Mutating a nanobody against a Neisseria weixii protein

The target is the factor H binding protein-like C-terminal domain-containing protein of Neisseria weixii.

Target sequence, possibly one domain of the protein: MSGSFQYKGVALSSNGQGVFNYHVDFAQKTGSGEITGLKEHGHITLHKAVITDKLDSTLFQGITSKPMAGIEGKATGSNLDCNPVYRLGFFGPKAEEIAGHIEVRNQDPIHKHTYTTHPIGFSGLRQ

Starting nanobody, numbered sequentially rather than by an antibody scheme: QVQLQESGGGLVQPGGSLRLSCAASGSTSRSSVMGWYRQTPGNQRELVATILSRIFGFYADSLKGRFTISRENAENTVYLQMNSLKPEDTAIYYCKYTPLSRSDELEDYWGQGTQVTVSS

In silico complex, binder last:
């Protein structure tokens, strides 16, 4: 697969639905993107990261724990403590779809050495 | 041109269980958001659960643990397993289907609703 492609779709949290946009450069083997419209997080940046063949597939329903092609990178935004990691996988024979999540961690205000996790899920189609 | 077929509602005693299903047919997409909302008289529809095609579901915080959403992607069918039902769960439950598309404007499709009544 060569060339650069845009992916657009939706992001979900327990509080609502937002817009997912992602760019993959298969020649440079990198991707980056953003999530908007999730009120509690503002503009989420999905920072540039490299394509790997060793993504942990346990994120995805019905897939055994085999490594797969995907991207793992850092995310930043409002209420995203500790620069959480985003992970996405490529789906379809021509990477027609991507899907993944951010594990959102926030410090528990009562138990100061623990963190509450609130996942954000996303999926997009190649434009 | 998407049609939603809902089923599984009805009358149940407190502590009982029901399983709702919703099948999308017509011009469906392999990649979609499906979910369930509920509505009582005089109130707005509220989120119950949603699910993407390839990843786990998302639930309203108050319902986590009692309700489970799942889907069969090959058939564009979503299920809501409702356990330990309480009278406050009485509502009309609506299926929502949002296909992902290359368009900037996503189109939502809603089912006709199915009544769930929890009463002794």
């Amino acid at each position: 697969m060569s060339g650069s492609f845009q992916y657009k779709g939706v992001a979900l949290s327990s509080n609502g639905q937002g817009v997912f946009n992602y760019h993959v450069d298969f020649a440079q083997k990198t991707g980056s993107g953003e999530i908007t419209g999730l009120k509690e997080h503002g503009h989420i940046t999905l920072h540039k990261a490299v394509i790997t063949d060793k993504l942990d597939s346990t994120l995805f329903q019905g897939i055994t724990s085999k490594p797969m092609a995907g991207i793992e990178g850092k995310a930043t935004g409002s209420n995203l403590d500790c620069n959480p990691v985003y992970r996405l996988g490529f789906f379809g024979p021509k990477a027609e779809e991507i899907a993944g999540h951010i594990e959102v961690r926030n410090q528990d205000p009562i138990h100061k050495h623990t963190y509450t996790t609130h996942p954000i899920g996303f999926s997009g189609l190649r434009q | 041109q998407v049609q939603l077929q809902e089923s599984g509602g009805g009358l149940v005693q407190p502590g009982g269980s029901l399983r709702l299903s919703c099948a999308a047919s017509g011009s469906t997409s392999r990649s979609s958001v499906m979910g369930w909302y509920r509505q009582t008289p005089g109130n707005q529809r509220e989120l119950v659960a949603t699910i993407l095609s390839r990843i786990f579901g998302f639930y309203a915080d108050s319902l986590k643990g009692r309700f489970t959403i799942s889907r069969e992607n090959a058939e564009n069918t979503v299920y809501l397993q409702m356990n330990s039902l309480k009278p406050e769960d009485t509502a009309i439950y609506y299926c929502k289907y949002t296909p992902l598309s290359r368009s900037d404007e996503l189109e939502d499709y809603w089912g006709q609703g199915t009544q769930v009544t929890v009463s002794s």

All structures and effects described here are computed predictions, not measurements, and real binding may differ.

Trial 1 mutates the binder's arginine 54 to glutamate in CDR2 and arginine 102 to serine in CDR3. Predicted affinity falls relative to the baseline, the best design so far, which here is the starting nanobody. Arg54 forms a salt bridge with the target's Glu97, packs against Phe91 and Ala99, and shares a backbone hydrogen bond with Gln61. Arg102 hydrogen-bonds to the backbone of the target's Gln127. The variant cannot be placed reliably, but repulsion between Glu54 and Glu97 is a plausible cause.

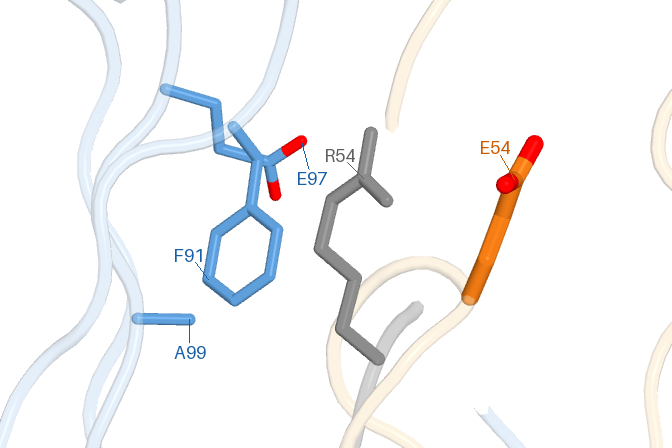
Arginine 54 to glutamate near Phe91, Glu97 and Ala99, with the old side chain gray, the new one orange and target residues blue. Throughout, dashed lines are the polar contacts of just the one model drawn; the discussion ignores those that don't recur across predictions.

Trial 2 mutates serine 31 to aspartate in CDR1 and tyrosine 59 to lysine in CDR2. The variant shows reduced predicted binding. Ser31 hydrogen-bonds to the target's Glu97 and rests against Leu125, while Tyr59 only grazes Ser14. No dependable binding mode emerges, though an acid beside Glu97 is again a suspect.

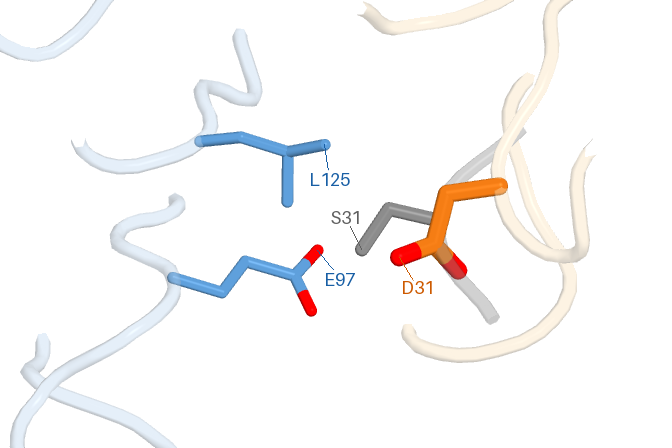
Serine 31 to aspartate, with the target's Glu97 and Leu125.

Trial 3 mutates leucine 52 to proline in CDR2, with leucine 100 to methionine and serine 101 to threonine in CDR3. Modeled binding seems weaker than for the baseline. Leu52 covers the target's Leu12 and the strand from Gly121 to Ser123. Leu100 meets the target's Val10, Ser123 and Leu125, and Ser101 brushes Leu125. Proline could distort CDR2, but the new arrangement is uncertain and the three effects cannot be separated.

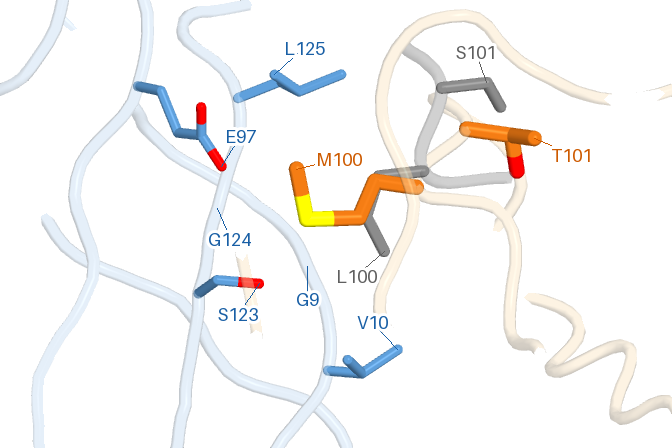
Leucine 100 to methionine and serine 101 to threonine, near the target's Val10, Ser123 and Leu125.

Trial 4 mutates leucine 52 to arginine, arginine 54 to glycine and phenylalanine 58 to leucine, all in CDR2. The combination is predicted to be strongly detrimental, and no reliable complex results. In the baseline, Phe58 lies across the target's Leu12, Ser13 and Pro119 to Gly121. Glycine cannot keep the salt bridge to Glu97, and Arg52 brings charge to a largely nonpolar patch, so either may contribute.

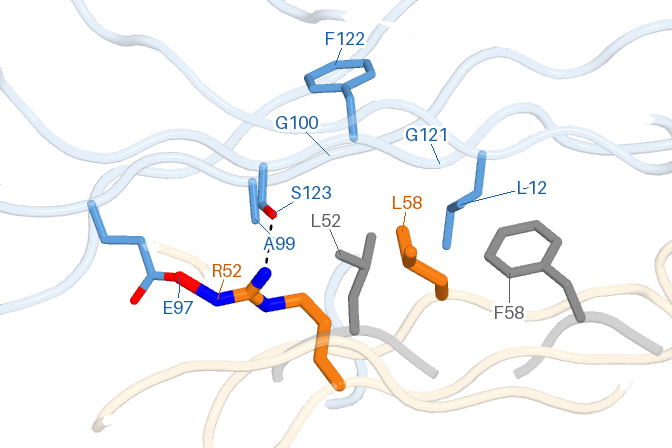
Leucine 52 to arginine and phenylalanine 58 to leucine, with target residues including Leu12 and Gly121 to Ser123.

Trial 5 mutates valine 33 to tryptophan in CDR1 and arginine 102 to asparagine. Modeling suggests that the binder loses affinity. Val33 touches only the target's Val10, whereas Trp33 also reaches Leu12, Gly121 and Phe122 and hydrogen-bonds to Ser123. However, the binder's Leu52 loses its own hold on Leu12, Gly121 and Phe122, and Asn102 lacks the hydrogen bond to Gln127. The large ring appears to displace a neighbor, so much of its new packing merely replaces old packing.

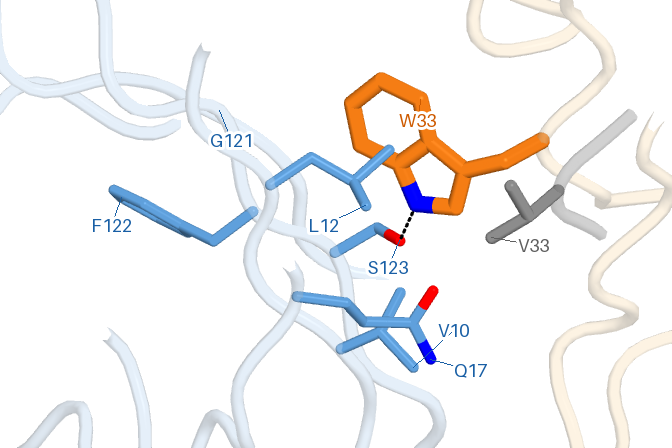
Valine 33 to tryptophan, among the target's Val10, Leu12 and Gly121 to Ser123.

Trial 6 mutates arginine 54 to histidine and phenylalanine 58 to arginine. Against the baseline, expected affinity is much lower. The variant's position is unresolved, but mostly neutral histidine is a poor substitute in the salt bridge to the target's Glu97, and Arg58 puts a charge where a ring lay against Leu12 and Pro119.

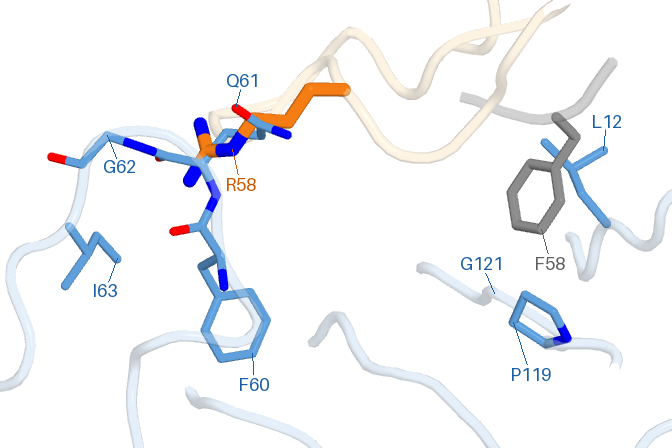
Phenylalanine 58 to arginine, overlaid on the baseline pose near the target's Leu12, Pro119 and Gly121.

Trial 7 mutates phenylalanine 58 to tyrosine, tyrosine 59 to phenylalanine and leucine 100 to lysine. Predicted affinity drops sharply, with no trustworthy pose to inspect. The first two mutations only add or remove a hydroxyl. Lys100 is the more drastic change, and its charge may be unwelcome between the target's Val10 and Leu125, although it is not tested alone.

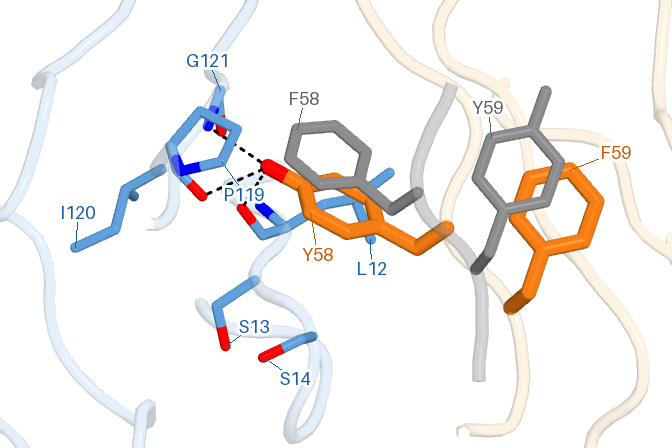
Phenylalanine 58 to tyrosine and tyrosine 59 to phenylalanine, near the target's Leu12 to Ser14 and Pro119 to Gly121.

Trial 8 mutates arginine 54 to histidine and phenylalanine 58 to methionine. This variant shows reduced binding in the model. His54 still packs on the target's Phe91, but a hydrogen bond replaces the salt bridge to Glu97, and the links to Gln61 and Ala99 disappear. Met58 keeps the target's Leu12, Ser13 and Pro119 while losing Ile120 and Gly121. Trial 6 differs only at position 58 and fares worse, which suggests that this site tolerates a nonpolar chain better than arginine.

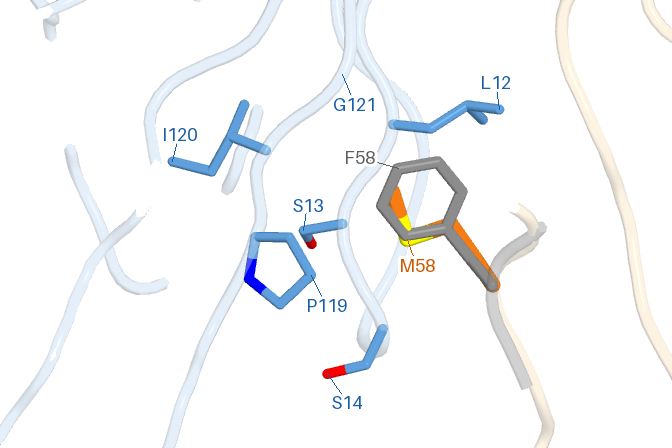
Phenylalanine 58 to methionine, with the target's Leu12, Ser13 and Pro119 to Gly121.

Trial 9 mutates valine 33 to isoleucine, arginine 102 to serine and serine 103 to arginine. Predicted binding is much stronger than for the baseline. Ile33 keeps the target's Val10 and extends to Leu12 and Gln17, while neither Ser102 nor Arg103 holds a lasting contact. The binder also shifts. Its Ser31 now hydrogen-bonds to the backbone of the target's Ser123, and its Phe56 meets Leu12 and Ile120, while Leu52 lets go of Ser123 and Phe58 of Ile120 and Gly121. Isoleucine plausibly fills space without the crowding of tryptophan, but the gain belongs to the three mutations together. All are carried into the new baseline.

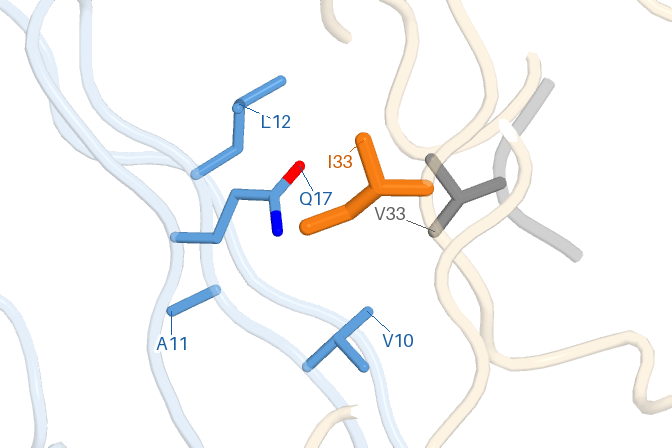
Valine 33 to isoleucine, beside the target's Val10, Leu12 and Gln17.

Trial 10 mutates serine 31 to alanine and phenylalanine 58 to valine. The pair is predicted to be beneficial. Ala31 gives up the hydrogen bond but fits against the target's Ser123, Gly124 and Leu125. Val58 no longer makes steady contact, where Phe58 touched the target's Leu12 to Ser14 and Pro119. Meanwhile the binder's Leu52 regains Ser123 and its Arg54 packs on Phe91. Smaller side chains may let the binder settle more closely on the strands. Both mutations join the baseline.

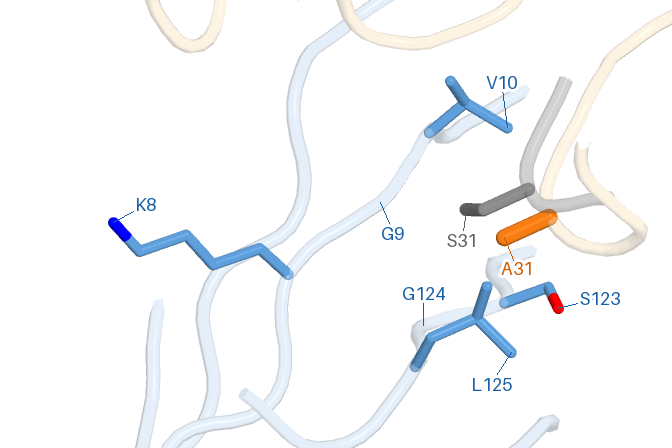
Serine 31 to alanine, with target residues including Ser123, Gly124 and Leu125.

Trial 11 mutates isoleucine 51 to phenylalanine in CDR2 and leucine 52 to arginine. Modeling suggests a large loss of affinity and yields no convincing complex. Ile51 hardly meets the target's Leu12, but Leu52 sits on Gly121 to Ser123. As in trial 4, a long, charged arginine probably fits that surface badly, though Phe51 could also disturb the loop.

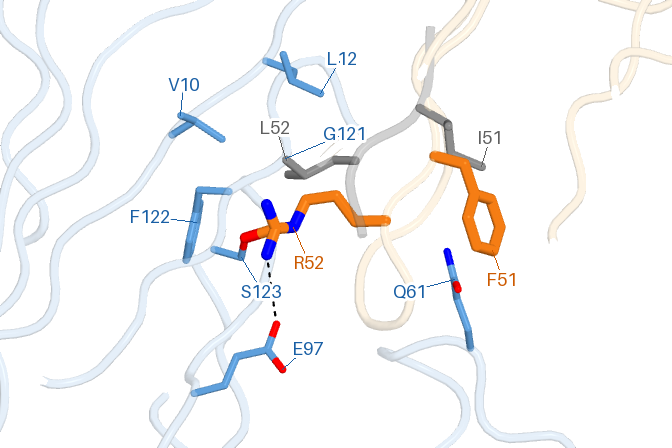
Leucine 52 to arginine and isoleucine 51 to phenylalanine, near the target's Leu12 and Gly121 to Ser123.

Trial 12 mutates tyrosine 59 to valine and leucine 100 to tyrosine. Expected affinity is similar to that of the baseline. Position 59 stays off the target, and Tyr100 covers the target's Lys8, Gly9 and Val19, just as Leu100 does in the shifted pose. The binder's Arg54 gains Ala99 and its Asp108 hydrogen-bonds to Gln17, but Leu52 loses its packing on Ser123 and Asp104 its packing on Lys8. These changes seem to cancel, and the baseline stays.

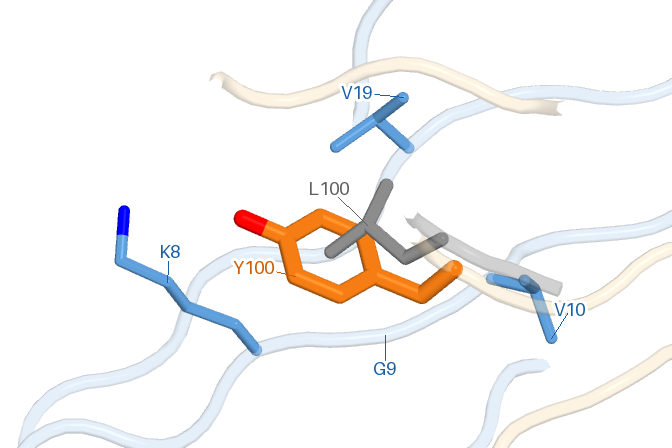
Leucine 100 to tyrosine, with the target's Lys8, Gly9, Val10 and Val19.

Trial 13 mutates tyrosine 59 to phenylalanine, with threonine 98 to alanine and leucine 106 to threonine in CDR3. Predicted affinity is greatly reduced. Thr98 rests on the target's Gln17, and Leu106 spans Val10 and Gln17 to Val19. Neither smaller replacement keeps those contacts, and Phe59 only skims Ser14. The binder moves, bringing its Leu100 onto Val10 and Ser123 but pulling Ala31 from Gly124, Ile33 from Gln17 and Thr50 from Leu12. The lost CDR3 packing is the likeliest cause.

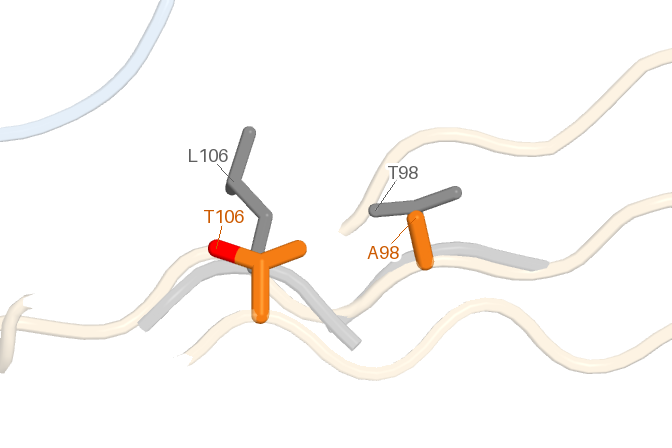
Leucine 106 to threonine and threonine 98 to alanine, with the old binder overlaid on the new pose and no target residue near enough to draw.

Trial 14 mutates isoleucine 51 to tyrosine and tyrosine 59 to glycine. The variant shows far weaker predicted binding. Tyr51 trades a faint touch on the target's Leu12 for packing on Gln61, and position 59 remains out of contact. The contacts do not explain so large a loss.

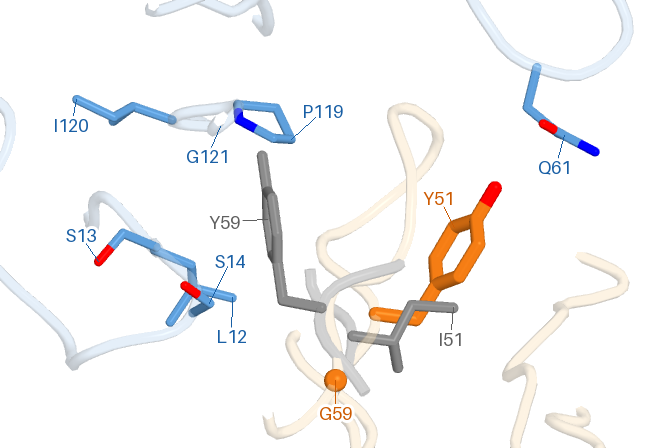
Isoleucine 51 to tyrosine and tyrosine 59 to glycine, with target residues including Leu12 and Gln61.

Trial 15 mutates tyrosine 59 to aspartate and leucine 106 to histidine. Computed binding seems far below the baseline, and the variant has no well-defined placement. Tyr59 has no steady contact to lose, whereas polar histidine may be a poor replacement for Leu106 between the target's Val10 and Val19. That reading agrees with trial 13, though both trials also alter position 59.

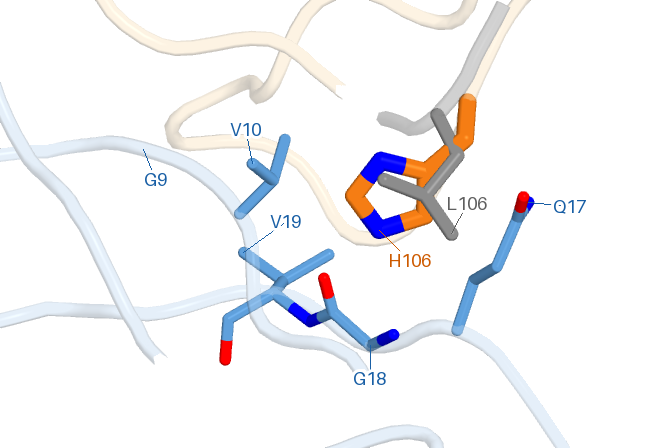
Leucine 106 to histidine, overlaid on the baseline pose near the target's Val10 and Gln17 to Val19.

Trial 16 mutates serine 32 to aspartate in CDR1 and tyrosine 59 to proline. The model finds this highly detrimental to binding and settles on no pose. Ser32 only just reaches the target's Val10 and Tyr59 is off the interface, so direct contacts explain little. Added charge near Val10 or backbone strain from proline could be responsible.

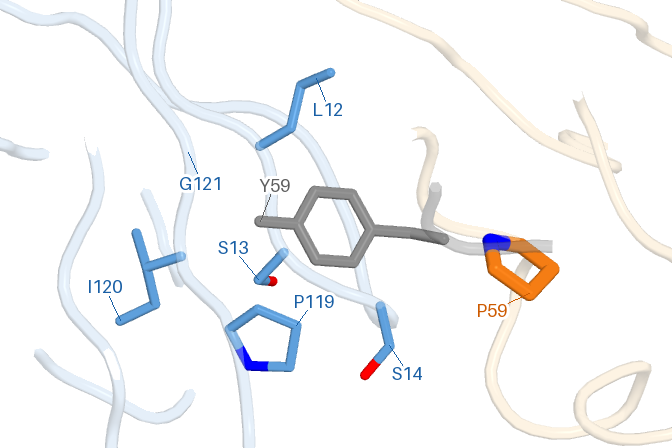
Tyrosine 59 to proline, with the target's Leu12 to Ser14 and Pro119 to Gly121.

Trial 17 mutates leucine 52 to tryptophan and phenylalanine 56 to methionine, both in CDR2. Modeling suggests that the binder loses much of its affinity. In this baseline Phe56 makes only slight contact with the target's Gln61, while Leu52 packs on Gly121 to Ser123. The new geometry is uncertain, but tryptophan may be too bulky there.

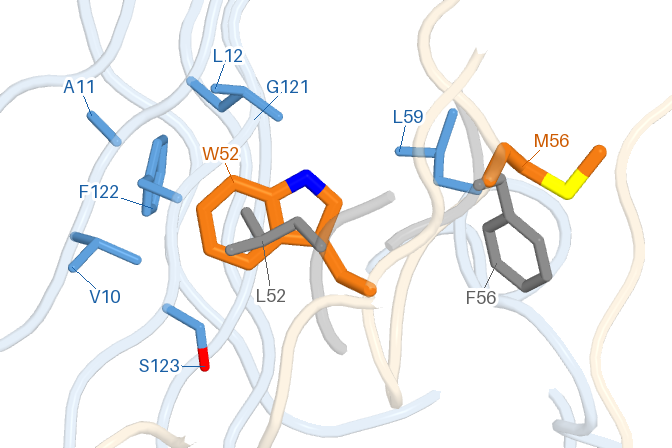
Leucine 52 to tryptophan and phenylalanine 56 to methionine, near the target's Leu12 and Gly121 to Ser123.

The best design overall comes from trial 10. It carries Ala31, Ile33, Val58, Ser102 and Arg103, has a confidently modeled interface, and is predicted to bind far better than the starting nanobody.

Final sequence: QVQLQESGGGLVQPGGSLRLSCAASGSTSRASIMGWYRQTPGNQRELVATILSRIFGVYADSLKGRFTISRENAENTVYLQMNSLKPEDTAIYYCKYTPLSSRDELEDYWGQGTQVTVSS

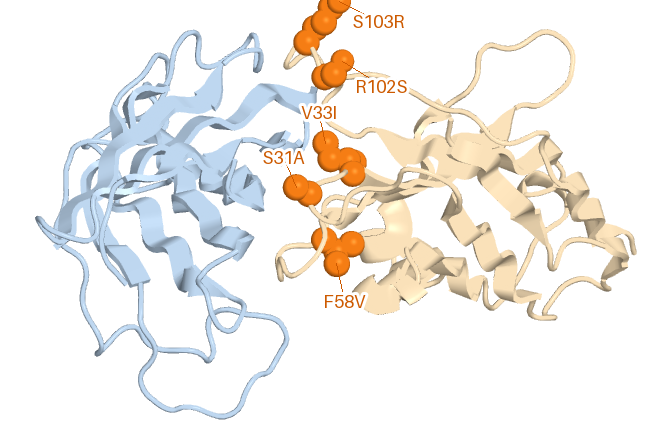
The final complex, with the target pale blue, the binder pale orange and side chains changed from the start as orange spheres.

For this target, the predictions favor small to medium nonpolar side chains laid across its strands. The binder's Ala31 fits against the target's Ser123 to Leu125, Leu52 against Gly121 to Ser123, and Ile55 against Ala99 and Gly100. Ile33 and Leu106 cover the target's Val10 and Gln17, supported by Thr50 on Leu12 and Thr98 on Gln17. Binder position 100 accepts leucine or tyrosine over Lys8, Gly9 and Val19. Complementary charges complete the interface, with the binder's Arg30 and Arg54 pairing with the target's Glu97, and its Asp104 with Lys8. The starting contacts at binder positions 58 and 102 appear dispensable.

The predictions argue against acids near the target's Glu97 and, in the binder, against replacing Arg54, putting tryptophan at 33, charge, bulk or proline at 52, aromatic rings at 51, or polar residues at 106. Every trial combines mutations, so these preferences remain inferences.